Reshaping a nanobody against a mycobacterial nitroreductase

The target is a deazaflavin-dependent nitroreductase family protein from Mycobacteriaceae, or possibly one domain of it: MPDESPSAEYRWAPPDLDELKKSAVGDAPSSTAINDDTIQQFRANNGAIVQGLFAGMRGLLLHTVGAKSGAPRVTPLYRFDFEERWHVVGADGGSPKAPAWVHNLRAVTQACVEVGSNTGTGTTIHEVRVRELSEPERRRVWNALRQEIPHVDRFQANTKRVIPIFELSRA

The starting binder is a 117-residue nanobody: QVQLQESGGGLVQAGGSLRLSCAASGSISSDASVGWYRQAPGKQRELVAVILFVIIAYADSVKGRFTISRDNAKNTVYLQMDSLRPEDTAVYYCNARSAYDPDYDYWGQGTQVTVSS

Backbone model:
């Protein structure tokens, strides 16, 4: 398969949110510091995250603006490649509250993402159309997603909200 | 350092139009947002419109009436304001800020827009 597709060799598991909360007793890095470090690695390593909490995550950097503040935001997200489309999943480890980027994506029909460059240096910015999947489509993609990341079912079980999936397609 | 300068404000009758310009002294960082904010007397500064790459967002109160645009060759961002109302009366400020550098947060001096009834 082309390098944009999921493969049977890809193995990554998101951090256990409950264990992460237990280990945060003491001087654990903040989520802002973790994001900043992840972004630096992603940009320096052609989309690879090589150390820390999210090492090995196949991802993208999502660019948004705060809906009220207008502030620019960059969020490193797991990227699920399915049927020649990129998908992002608003799980946040099963948190009961949707992450801010979910609200920001619902406010737009277009966004920008960074992925690793095909030249082997830095990242490439792509303009994408944003579509939140309908419930039947979400279920179909979720069934494929759980084959790659079995933990997603536990994330859904940990929250009453329906965890959304957004399809990102190149314009 | 980037310096921002607004222009195009003035007095206009309700229903009229104005175009604001925000000229930058140099290239704005490619991952920086440029936005228009306004502050009426006795009120907090609020977002009007913002542009980042192809991402454009508007405050609900101005959707359909205001249009933000960018001319990268001139390092300038515009706010076209149509169907102006007296409640649009405010000082309008241009802002450029980066998601990565909290010190990359530059404001213009503001330009007054006054909409008479």

The site centers on the target's His63 to Val74, two stretches of strand joined by a loop at Ala67, Lys68 and Ser69. Nearby are strand residues Gln110, Ala111, Cys112, Ile125 and Glu127, and Arg43 on a helix. The nanobody meets this surface with its three variable loops, CDR1, CDR2 and CDR3, and part of its framework.

Nothing here comes from experiment: all structures and binding effects are computational predictions. Residues are numbered sequentially along each chain, without an antibody numbering scheme. Each candidate carries one swap in the binder and is compared with the template, the best design so far.

1. Problem: What happens on changing arginine 97 to methionine in CDR3? Solution: Predicted affinity is about the same, so the template stays. Arg97 rests against the target's Ala71 and Pro72, and Met97 does likewise. This suggests that the contact relies on the side chain's hydrocarbon portion more than its charge.

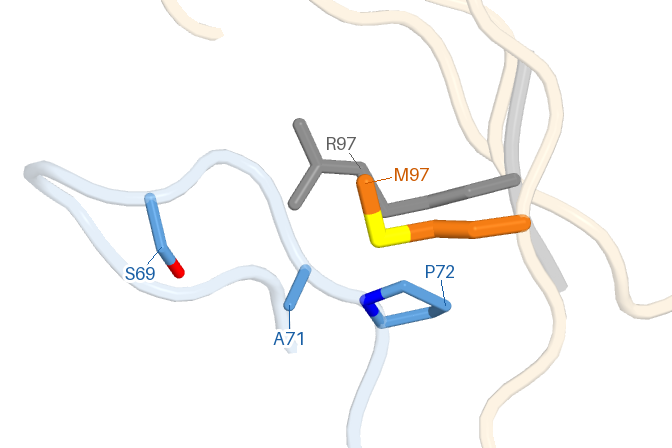
Arginine 97 to methionine beside target Ser69, Ala71 and Pro72, with the old side chain gray, the new one orange and target residues blue. Dashes in these pictures mark polar contacts in a single prediction; only those that persist from model to model count as bonds in the text.

2. Problem: What about arginine 97 to glutamine? Solution: The modelled interface holds steady, and Arg97 remains. Gln97 keeps the same contacts with the target's Ala71 and Pro72. Charged, nonpolar and neutral polar side chains all appear able to cover this patch.

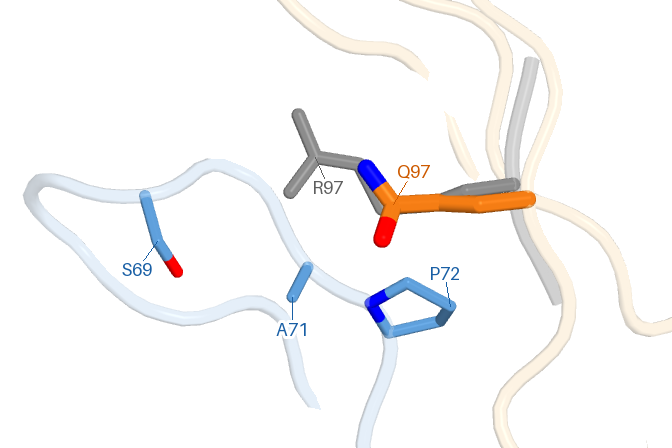
Arginine 97 to glutamine, with target Ser69, Ala71 and Pro72.

3. Problem: How does serine 33 to arginine, in CDR1, fare? Solution: Predicted affinity is far lower, and the swap is dropped. Little Ser33 sits against the target's Pro72, whereas the arginine candidate has no reliable bound arrangement. A long, charged side chain may simply not fit there.

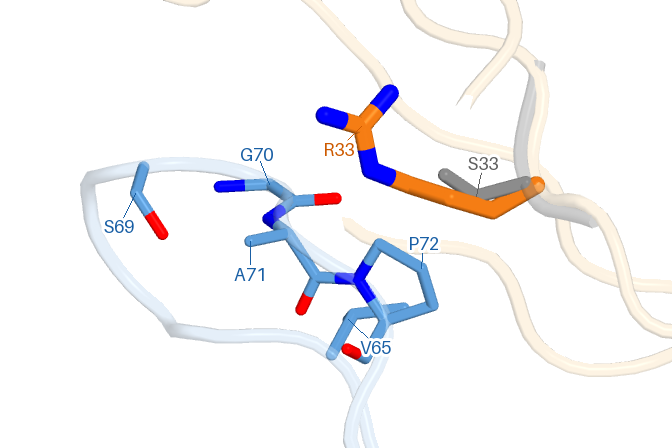
Serine 33 to arginine, overlaid on the template's pose, with target Val65, Ser69, Gly70, Ala71 and Pro72.

4. Problem: What does serine 98 to tryptophan do in CDR3? Solution: It leaves predicted affinity essentially level and is not kept. Both side chains only graze the target's Pro72, so the large ring finds little to grip. Nearby, binder Arg97 trades its contact with target Ala71 for a hydrogen bond to the Ser69 backbone, and binder Ala99 loses touch with target Arg73.

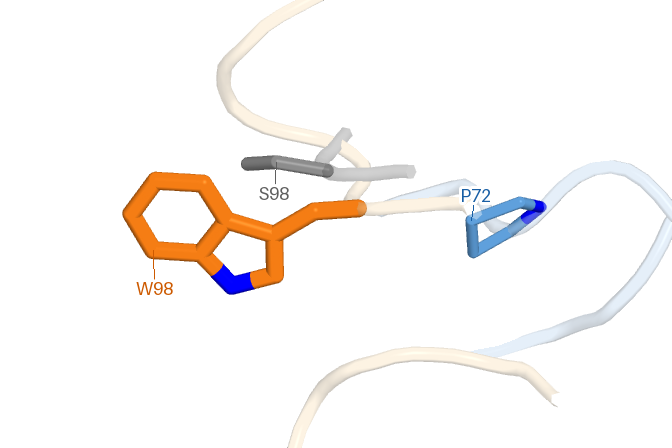
Serine 98 to tryptophan, with target Pro72.

5. Problem: What follows from serine 33 to tyrosine? Solution: The modelled interface deteriorates sharply, so Ser33 stays. Serine's contact with the target's Pro72 gives way to a complex that cannot be placed with confidence. Tyrosine retains a hydroxyl group, but its ring probably demands too much room.

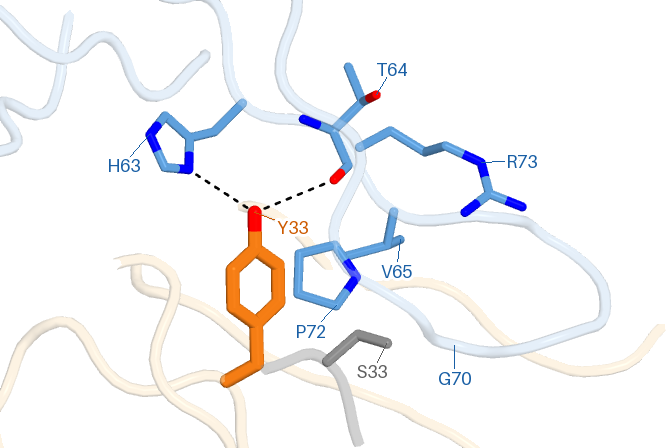
Serine 33 to tyrosine, with target His63, Thr64, Val65, Gly70, Pro72 and Arg73.

6. Problem: And serine 33 to asparagine? Solution: Predicted affinity is lower, and the template is unchanged. Asn33 still touches the target's Pro72 and adds a hydrogen bond to the Gly70 backbone. Elsewhere, binder Val54 gains target Gln110, but binder Leu52 loses Pro72 and binder Ala99 loses Arg73. Even modest extra bulk may disturb neighboring packing by more than a hydrogen bond repays.

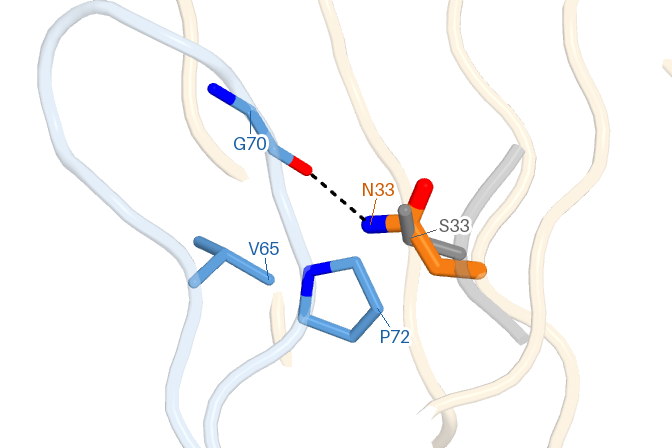
Serine 33 to asparagine, with target Val65, Gly70 and Pro72.

7. Problem: How does the design respond to isoleucine 55 to threonine in CDR2? Solution: There is no clear change in predicted affinity, and Ile55 is retained. Isoleucine lies against the target's His63, Val65 and Ala111. The smaller, polar threonine instead touches Val108 and hydrogen bonds to the Gln110 backbone, apparently an even trade.

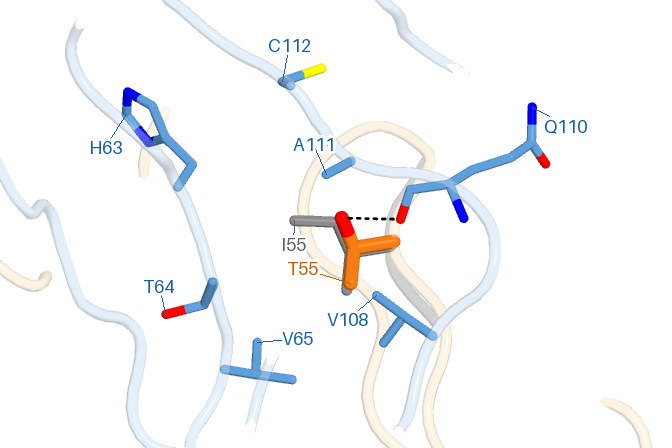
Isoleucine 55 to threonine, with target His63, Thr64, Val65, Val108, Gln110, Ala111 and Cys112.

8. Problem: What is the effect of leucine 52 to glutamate in CDR2? Solution: Much lower predicted affinity rules this candidate out. Leu52 nestles against the target's Val65 and Pro72, while the glutamate version yields no trustworthy docking position. Pressing a negative charge onto this nonpolar patch is likely costly, since it would shed water without a compensating partner.

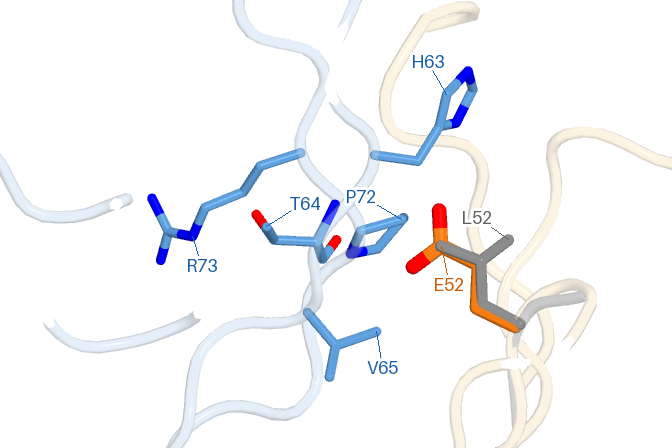
Leucine 52 to glutamate, overlaid on the template's pose, with target His63, Thr64, Val65, Pro72 and Arg73.

9. Problem: How does leucine 52 to isoleucine compare? Solution: The modelled interface deteriorates, and Leu52 stays. Isoleucine only brushes the target's Val65 and Pro72, where leucine makes proper contact. The two are equally large and nonpolar, but isoleucine branches closer to the backbone, so shape seems to matter here along with chemistry.

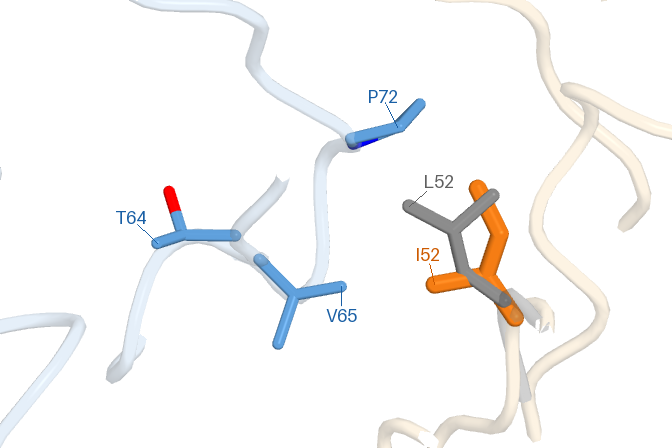
Leucine 52 to isoleucine, with target Thr64, Val65 and Pro72.

10. Problem: What comes of valine 54 to isoleucine in CDR2? Solution: Predicted affinity is comparable, so the template keeps Val54. Valine touches the target's Glu127, and the longer isoleucine also reaches Gln110 and Cys112. The contacts do not explain why that wider reach earns nothing.

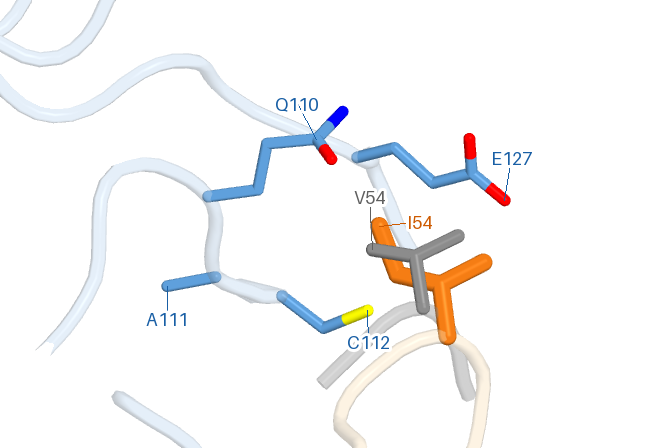
Valine 54 to isoleucine, with target Gln110, Ala111, Cys112 and Glu127.

11. Problem: Where does isoleucine 55 to tyrosine lead? Solution: To lower predicted affinity, and the swap is set aside. Tyr55 keeps the target's Val65 and Ala111, loses His63, adds Thr64 and Val108, and hydrogen bonds to the Asn104 backbone. The rest of the binder adjusts: Ser33 gains a hydrogen bond to the target's Gly70 backbone, Leu52 reaches His63 and Val54 reaches Gln110, while Val50 loses Gly70 and Ala99 loses Arg73. The ring may force a less comfortable fit than compact isoleucine or threonine allows.

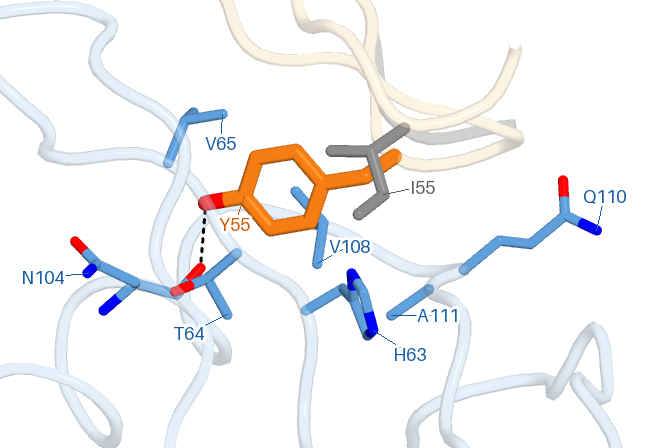
Isoleucine 55 to tyrosine, with target His63, Thr64, Val65, Asn104, Val108, Gln110 and Ala111.

12. Problem: What happens with serine 33 to phenylalanine? Solution: Predicted affinity is far lower, leaving the template as it is. Serine fits beside the target's Pro72, but phenylalanine leaves the binder's placement uncertain. Aromatic rings often stack well on proline, so a lack of space is the likelier obstacle.

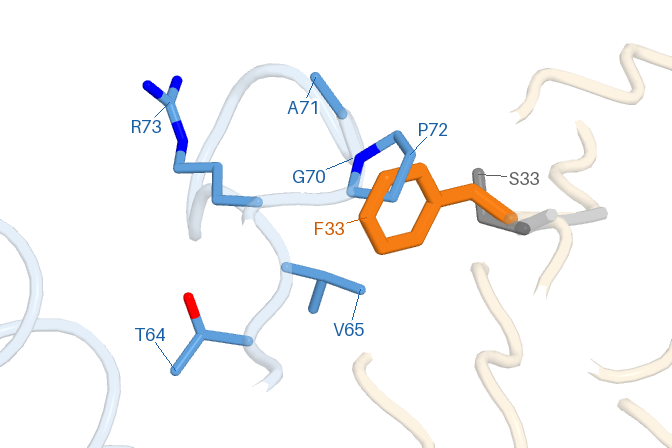
Serine 33 to phenylalanine, overlaid on the template's pose, with target Thr64, Val65, Gly70, Ala71, Pro72 and Arg73.

13. Problem: What about serine 33 to isoleucine? Solution: The modelled interface deteriorates severely, and serine is kept. No dependable bound model emerges to show what replaces serine's contact with the target's Pro72. Charged, polar, aromatic and aliphatic replacements have all lost ground, and all are larger than serine, which points to a size limit.

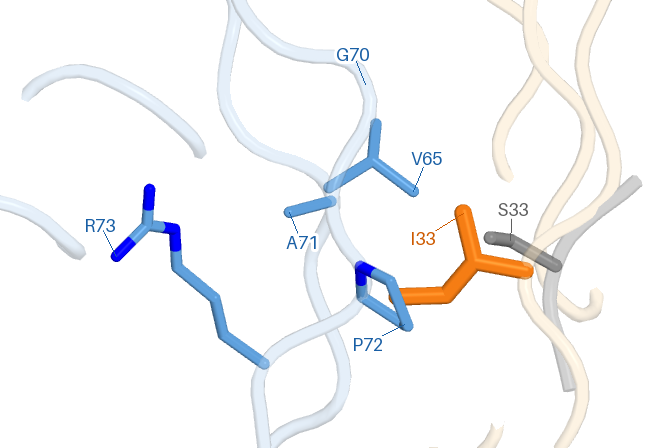
Serine 33 to isoleucine, overlaid on the template's pose, with target Val65, Gly70, Ala71, Pro72 and Arg73.

14. Problem: What does tyrosine 100 to aspartate do in CDR3? Solution: Predicted affinity is higher, and this candidate becomes the template. Tyr100 leans on the target's Ile39, Arg43 and Val74 and hydrogen bonds to Arg43. Asp100 gives up that packing and forms a salt bridge with Arg43. Pairing opposite charges appears to be worth more here than the ring's broad contact.

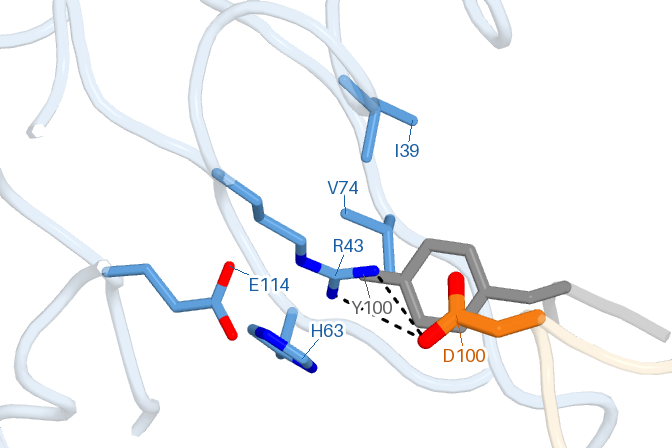
Tyrosine 100 to aspartate, with target Ile39, Arg43, His63, Val74 and Glu114.

15. Problem: With Asp100 in place, how does phenylalanine 53 to arginine fare in CDR2? Solution: The modelled interface improves, and the swap joins the template. Phe53 touches the target's His63, Cys112 and Ile125. Arg53 keeps the latter two, plausibly through its hydrocarbon stem, and forms no salt bridge. The contacts alone do not account for the gain.

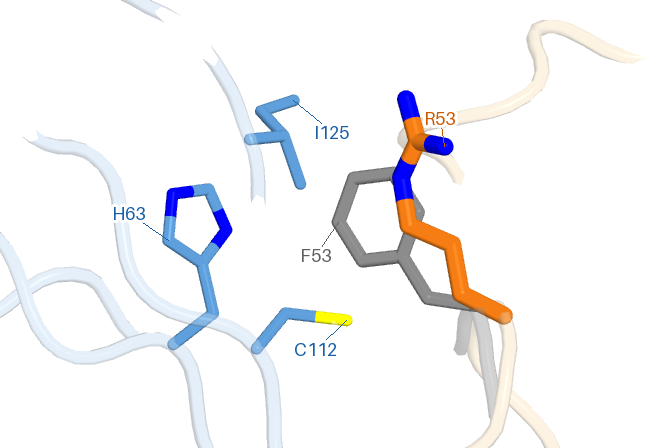
Phenylalanine 53 to arginine, with target His63, Cys112 and Ile125.

The best design overall combines tyrosine 100 to aspartate with phenylalanine 53 to arginine: QVQLQESGGGLVQAGGSLRLSCAASGSISSDASVGWYRQAPGKQRELVAVILRVIIAYADSVKGRFTISRDNAKNTVYLQMDSLRPEDTAVYYCNARSADDPDYDYWGQGTQVTVSS

Its predicted affinity is far higher than the starting nanobody's, and its interface is modelled with confidence.

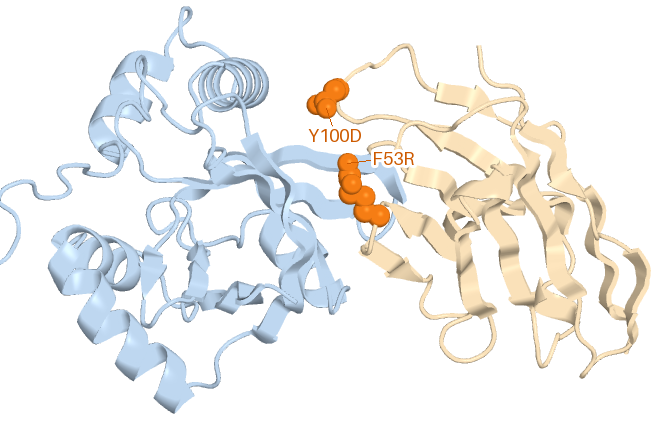
The final complex, with the target pale blue, the binder pale orange and the side chains that differ from the start as orange spheres.

So what does this target want? The predictions favor a close fit over its Val65 and Pro72. That means small serine at binder position 33, against Pro72, and nonpolar leucine at 52, against Val65. They also favor a negative charge at binder position 100 to pair with target Arg43, and arginine over phenylalanine at 53, beside target Cys112 and Ile125.

The framework adds support, though it goes untested: binder Tyr37 hydrogen bonds to the target's Ser69 backbone, and binder Leu47 covers Lys68 and Gly70. Binder positions 54, 97 and 98 tolerate the swaps tried, and 55 accepts compact isoleucine or threonine. The models argue against enlarging Ser33, putting glutamate or isoleucine at 52, or placing tyrosine at 55. Extra contacts alone do not guarantee higher predicted affinity.